Engineer: The target is LPS-assembly lipoprotein from Alphaproteobacteria: MSSDFRSKLLRTSGAVVLIALSALATGCQVRPLYSEAGGVAQKLGSIAYSEAGSRIGQVVRNKLIFLTAGGNGEPANPEYKVDLTVTSSVAQVLLVETSDRARAGQVAVAVDYILRRNADGQVLKAGHRQAISLVDFPVQEFAKVRAIRDAENRAANEAAELVRADLAAALGR

The starting nanobody is: QLQLVESGGGLVQAGGSMRLSCAASRNFDFTFMGWHRQAPGKQRELVAKIYLEVPIYADSVKGRFTISRDNTKNTVYLQMNSLKVEDTAVYYCAALIKGEEYVYWGQGTQVTVSS

Modelled complex:
């Protein structure tokens, strides 16, 4: 009688301990990290961006909307506004030195941003980010225009990533 | 066309102060006015810009430099305090006219900080 009861009790206690440990392990994967990240992510999703006045401005703006709203687009009732000013420049880096006649260039996209809270108009952060993309200039002029545009898009996307990081930091404190 | 004329550059000892001025030749509605700088062998970099009332500073100058604008004179100022040797560069005025895409540049003024 007592040996059967003690053996049954030890097996039951072992199962309870294993179940509790499993619950603890499951809990450790957990929600506090997502909750804190979700707080900043929710604030980022509540940003409206100023209208773009240029093609490259539209590339930056659209990338930022994607990075902060996760494909849901701009909110109907935003808590924050970001005013963007986007500029692009192209510079030749290398003069012709060999018979290859290849020329290299730099495309720089600069993004200035001003983050405001809509409720009171307070400026929470203002900053400047720049990204550079290198490009080889093709001989044909149409191909050169396309190469510059592609480099602009790459630099714009990189600059938008940097701005998104700044906005996340500002809204997370 | 718009011309930007910098003044106030020169030689200063480390720890010292200097004020740069940039006057626009015409009264335009500017999106921003500001400064960039270029040290020998380095890329041109932002120092400070001002959007109407909102300044933007490079991290390297924050707390040491102050940008201000006098809209009545179409002039932007850069007060540079606690100057360091690494602030040595040619300083270029920059301005963007509202509705335009291209930045206008001044010819630059040399700032040299000696130790």
């Amino acid at each position: 009688m007592s040996s059967d009861f003690r053996s049954k009790l030890l097996r039951t206690s072992g199962a309870v301990v294993l179940i509790a440990l499993s619950a603890l392990a499951t809990g450790c994967q957990v929600r506090p990290l997502y909750s804190e990240a979700g707080g900043v992510a929710q604030k980022l999703g509540s940003i409206a961006y100023s209208e773009a006045g240029s093609r490259i401005g539209q590339v930056v703006r659209n990338k930022l909307i994607f990075l902060t709203a996760g494909g849901n687009g701009e909110p109907a009732n935003p808590e924050y506004k970001v005013d963007l000013t986007v500029t692009s420049s192209v510079a030749q880096v290398l003069l012709v030195e060999t018979s290859d006649r290849a020329r290299a260039g730099q495309v720089a996209v600069a993004v200035d941003y001003i983050l405001r809270r809509n409720a009171d108009g307070q400026v929470l952060k203002a900053g400047h980010r720049q990204a550079i993309s290198l490009v080889d200039f093709p001989v044909q002029e149409f191909a050169k225009v396309r190469a510059i545009r592609d480099a602009e898009n790459r630099a714009a996307n990189e600059a938008a990533e940097l701005v998104r990081a700044d906005l996340a930091a500002a809204l997370g404190r | 066309q718009l011309q930007l004329v910098e003044s106030g550059g020169g030689l200063v000892q480390a720890g010292g102060s200097m004020r740069l001025s940039c006057a626009a030749s015409r009264n335009f509605d500017f999106t921003f006015m500001g400064w960039h700088r270029q040290a020998p062998g380095k890329q041109r970099e932002l120092v400070a810009k001002i959007y109407l009332e909102v300044p933007i500073y490079a991290d390297s100058v924050k707390g040491r430099f102050t940008i201000s604008r006098d809209n009545t004179k179409n002039t932007v100022y850069l007060q540079m305090n606690s100057l360091k040797v690494e602030d040595t560069a040619v300083y270029y005025c920059a301005a963007l006219i509202k509705g335009e895409e291209y930045v206008y540049w001044g010819q630059g003024t040399q700032v040299t900080v000696s130790s």

Analyst: Every structure and binding outcome here comes from computation, not measurement.

Engineer: Numbering each chain sequentially, what does E53D in the binder's CDR2 do?

Analyst: Predicted affinity increases, and this design becomes the template, the one the next substitution is made on. Aspartate keeps the negative charge on a shorter side chain. Neither residue holds a steady contact with the target, so the contacts don't explain the gain.

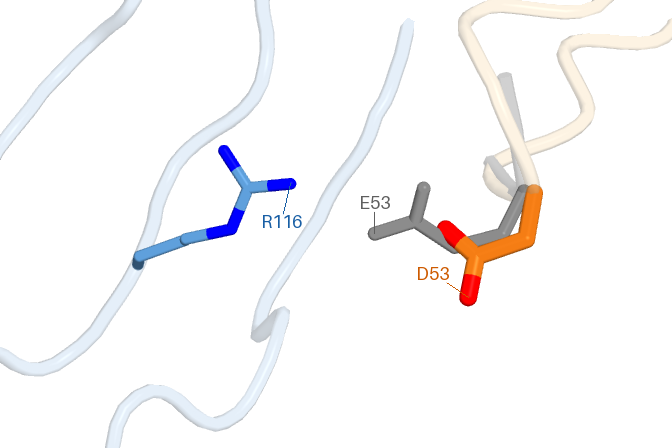
E53D, with the old side chain in gray, the new one in orange and target R116 in blue. Dashes in these pictures mark polar contacts in a single prediction; only those that persist from model to model count as bonds in the text.

Engineer: What about V54G, next door?

Analyst: It ranks far lower, so V54 stays. Valine rests against target I114 and V123, whereas the glycine variant cannot be placed reliably on the target. Removing the side chain probably gives up a hydrophobic contact, and may also make the loop too flexible.

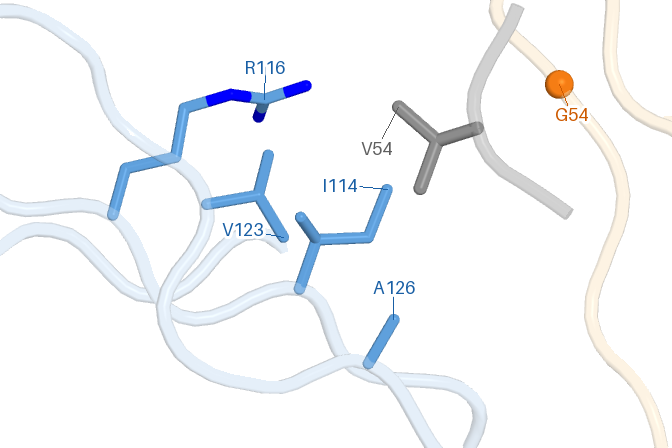
V54G with target I114, R116, V123 and A126.

Engineer: And I56N, also in CDR2?

Analyst: The modelled interface improves greatly, and the template now carries both E53D and I56N. Isoleucine touches target D112, A126, G127 and H128, while asparagine keeps only A126 and G127. Elsewhere, binder T31 gains contact with target T85, binder F32 meets target D112, and binder K49 forms a hydrogen bond to target H128. Binder Y51 loses its hydrogen bond to the D112 side chain. Taking a hydrophobic group away from that aspartate may let the surrounding residues settle into a better fit.

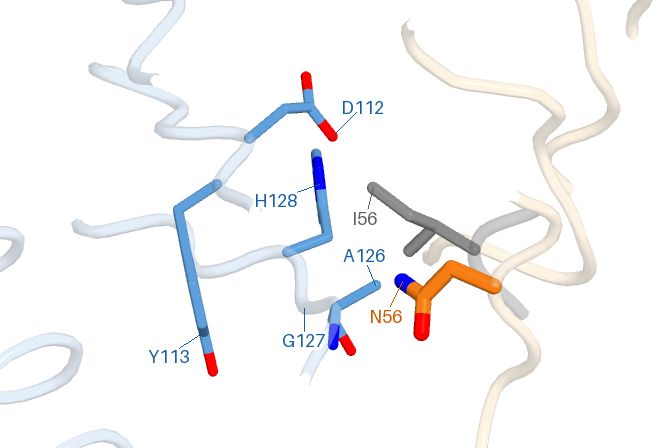
I56N with target D112, Y113, A126, G127 and H128.

Engineer: How does Y51K fare on that template?

Analyst: It is a poorer predicted binder and is not kept. In the template, this CDR2 tyrosine lies against target T85, D112, Y113 and I114, with hydrogen bonds to the T85 side chain and the backbone of T85 and D112. Lysine still bonds to T85, touches D112 and I114, and adds a salt bridge to target D83. Binder F32 and Y102 also pick up target T85 and S88, respectively. These gains apparently cannot replace the ring and the backbone hydrogen bonds.

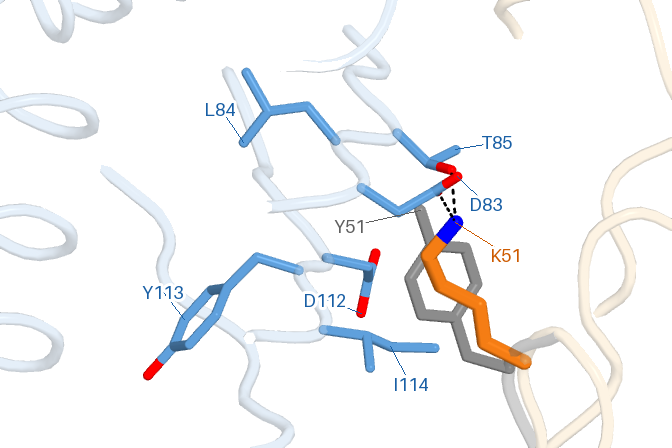
Y51K with target D83, T85, D112, Y113 and I114.

Engineer: What happens with F32H in CDR1?

Analyst: Predicted affinity decreases sharply, and the template keeps F32. Phenylalanine sits against target D112, which histidine only grazes. Binder N56 also loses target A126, although binder Y102 reaches target S88. The smaller, more polar ring may fill this space too poorly to keep its neighbors seated.

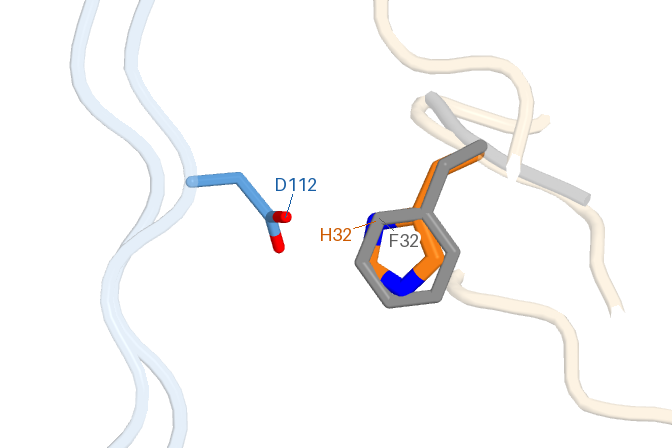
F32H beside target D112.

Engineer: Back at position 51, what does Y51F give?

Analyst: The design ranks lower, so tyrosine stays. Phenylalanine touches the same target residues plus D83 and L84, and binder F32 gains target T85. However, the hydrogen bonds to T85 and D112 disappear. Since the side chains differ only by a hydroxyl, this step suggests that those bonds are worth more than the wider contact.

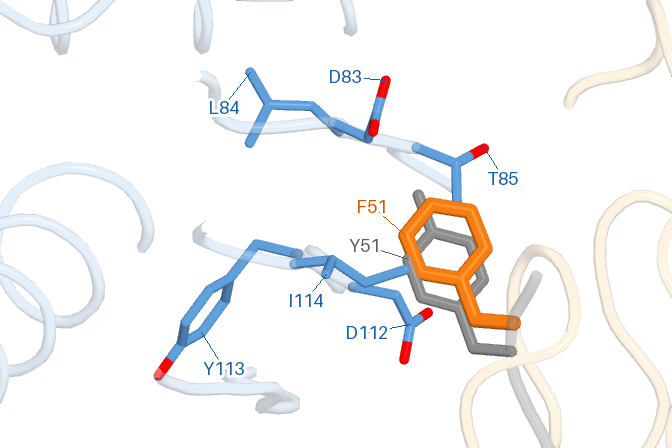
Y51F with target D83, L84, T85, D112, Y113 and I114.

Engineer: And Y51P?

Analyst: That makes a far poorer predicted binder, and it is dropped. The prediction settles on no dependable binding arrangement, so there are no new contacts to compare. Proline has neither the aromatic ring nor the hydroxyl that tyrosine presents to target T85 and D112, and it may distort the CDR2 backbone too.

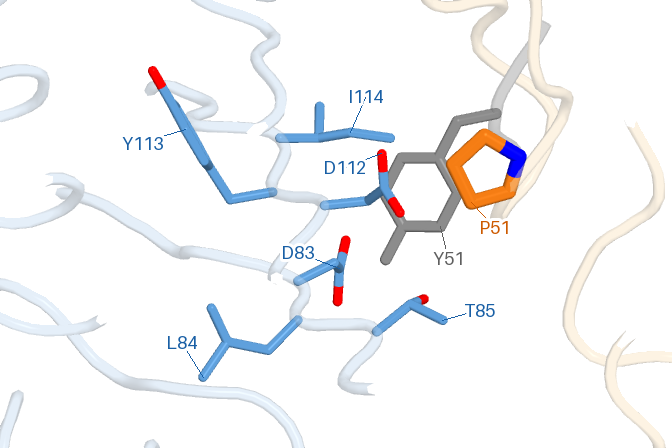
Y51P with target T85, D112, Y113 and I114.

Engineer: How does Y51L compare with the template?

Analyst: The modelled interface deteriorates badly, leaving Y51 in place. Leucine still meets target T85, D112 and I114, but loses Y113 and the hydrogen bonds. Binder F32 also comes away from D112. With phenylalanine costing less, the likely reading is that a flat ring suits this spot better than a branched hydrophobic group.

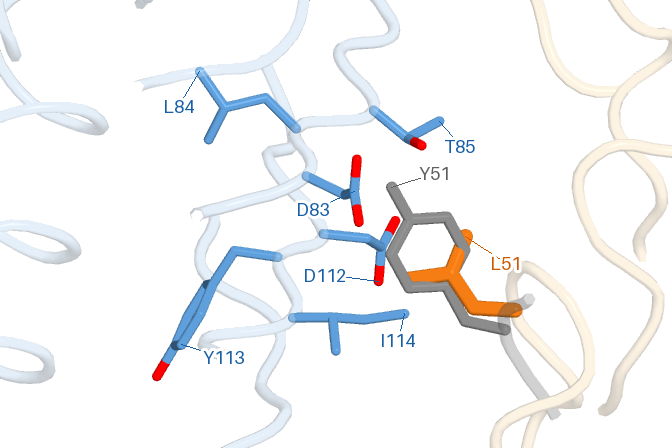
Y51L with target T85, D112, Y113 and I114.

Engineer: What does K49Y do in CDR2?

Analyst: It ranks far below the template and is set aside. Lysine lies against target D112, forms a salt bridge with it and donates a hydrogen bond to target H128. With tyrosine, the binder's placement becomes uncertain. Losing the positive charge opposite D112 is a plausible cause.

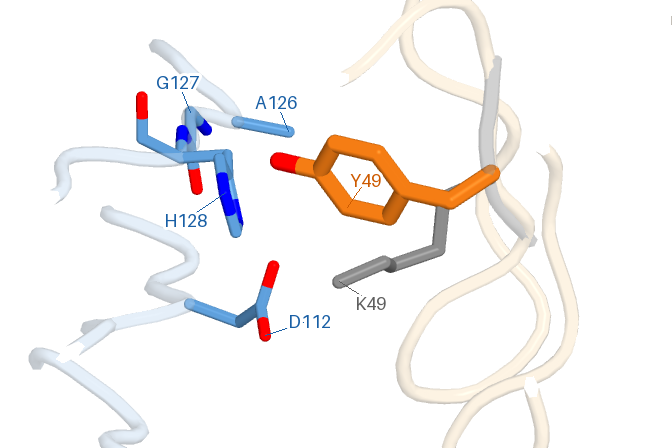
K49Y laid onto the earlier design's pose, with target D112, A126, G127 and H128.

Engineer: And K49N at the same position?

Analyst: Predicted affinity again decreases steeply, so K49 remains. This variant also lacks a trustworthy docked structure. Asparagine can form hydrogen bonds, but it is short and neutral. Since a large and a small neutral residue both fare badly, lysine's charge and reach toward target D112 and H128 probably matter.

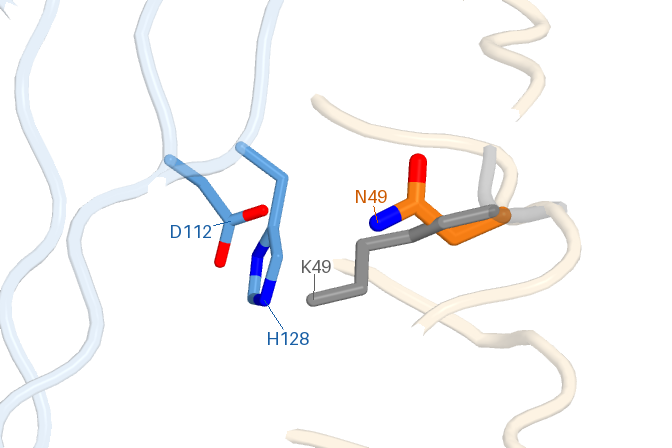
K49N laid onto the earlier design's pose, with target D112 and H128.

Engineer: Moving to CDR3, what comes of E101H?

Analyst: The ranking is about the same, and the template retains E101. Glutamate touches S54 in a target loop. Histidine keeps that contact, also meets target G53 and hydrogen-bonds to its backbone. The added contacts bring no clear benefit, perhaps because bonding to the loop merely replaces bonding to water.

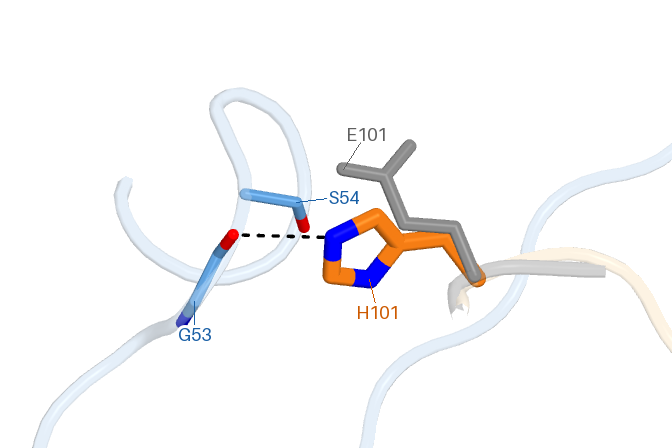
E101H with target G53 and S54.

Engineer: What about N56H in CDR2?

Analyst: Predicted affinity is essentially unchanged, so N56 carries forward. Both residues lie against target A126 and G127. This fits the idea that the earlier gain comes from replacing isoleucine with something polar that stays clear of target D112, rather than from a feature unique to asparagine.

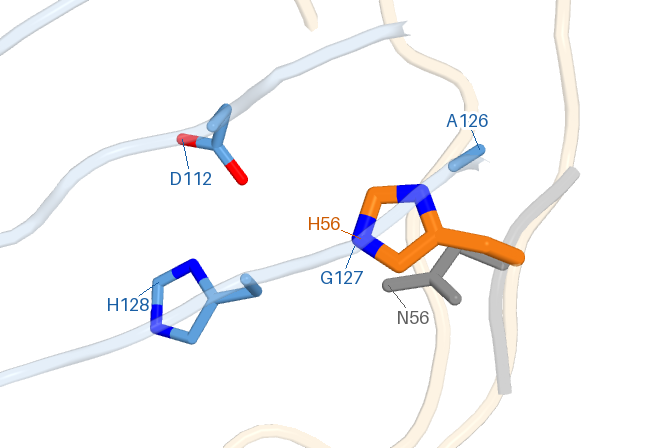
N56H with target D112, A126, G127 and H128.

Engineer: How does the CDR3 substitution V103H turn out?

Analyst: The modelled interface deteriorates, and valine is kept. It nestles against target T87, while histidine hardly reaches that residue. A compact nonpolar side chain may fit the threonine's surface better than a polar ring does.

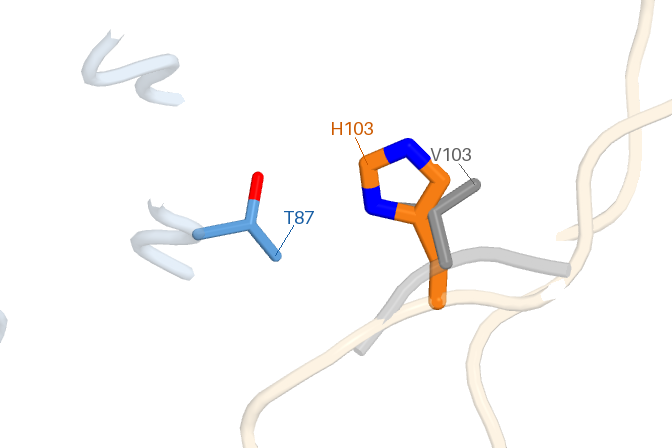
V103H beside target T87.

Engineer: And T31L in CDR1?

Analyst: This step yields a poorer predicted binder, so T31 stays. Threonine sits against target T85, but leucine only brushes it, and binder Y51 loses its hydrogen bond to the backbone of target D112. The larger side chain may shift how the binder sits, disturbing the tyrosine that shares T85.

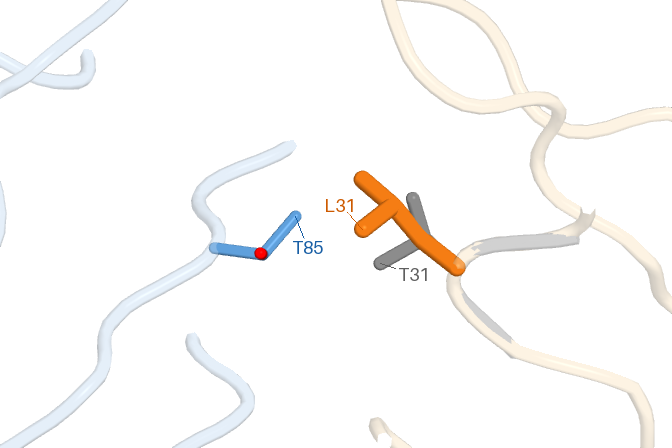
T31L beside target T85.

Engineer: What does V103Y do in CDR3?

Analyst: It ranks lower, and the template is unchanged. Tyrosine keeps valine's contact with target T87, but binder F32 loses target D112. Histidine and tyrosine both fall short here, which suggests that a ring is hard to accommodate without a cost locally or nearby.

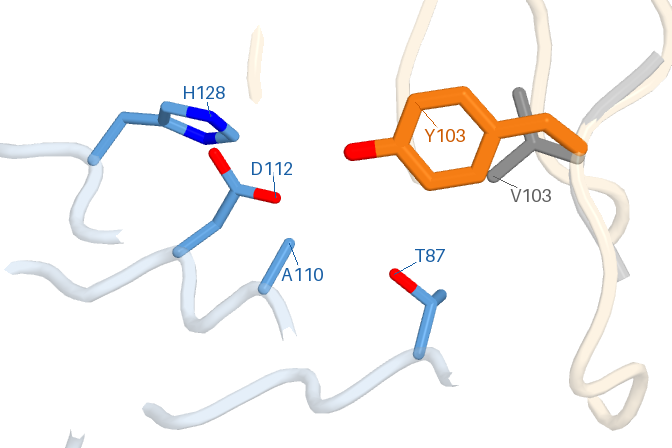
V103Y with target T87, A110, D112 and H128.

Engineer: Which design comes out best overall?

Analyst: The one carrying E53D and I56N, which ranks far higher than the start and has a confidently predicted interface: QLQLVESGGGLVQAGGSMRLSCAASRNFDFTFMGWHRQAPGKQRELVAKIYLDVPNYADSVKGRFTISRDNTKNTVYLQMNSLKVEDTAVYYCAALIKGEEYVYWGQGTQVTVSS

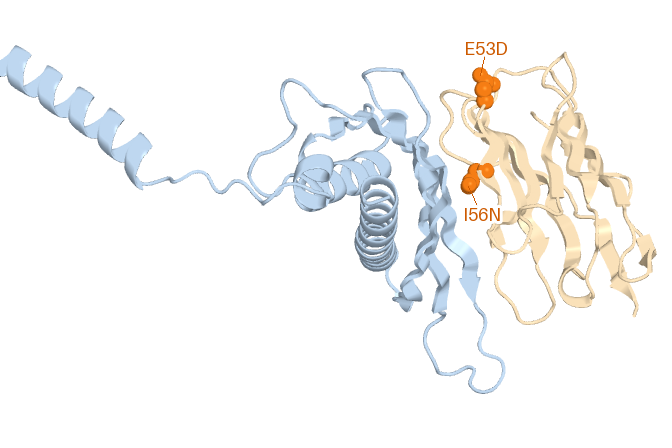
The whole final complex, with the target in pale blue, the binder in pale orange and the side chains from E53D and I56N as orange spheres.

Engineer: So what does this target want from a binder?

Analyst: The predictions favor an interface centered on the target strands around T85, D112 and I114. On the binder, that means a long, positive lysine at 49 for target D112 and H128, a tyrosine at 51 offering both ring and hydroxyl, a phenylalanine at 32 against target D112, and a hydrophobic valine at 54 for target I114 and V123.

Around that core, they favor polar asparagine or histidine at binder position 56, and compact residues at 31 and 103, facing target T85 and T87. Aspartate is preferred to glutamate at binder position 53 for reasons the contacts don't reveal, while 101 accepts glutamate or histidine.

They disfavor neutral replacements for binder K49, giving up the backbone hydrogen bonds made by Y51, histidine at 32, glycine at 54, isoleucine at 56, and extra bulk at 31 or 103. Added contacts alone are no guarantee of higher predicted affinity.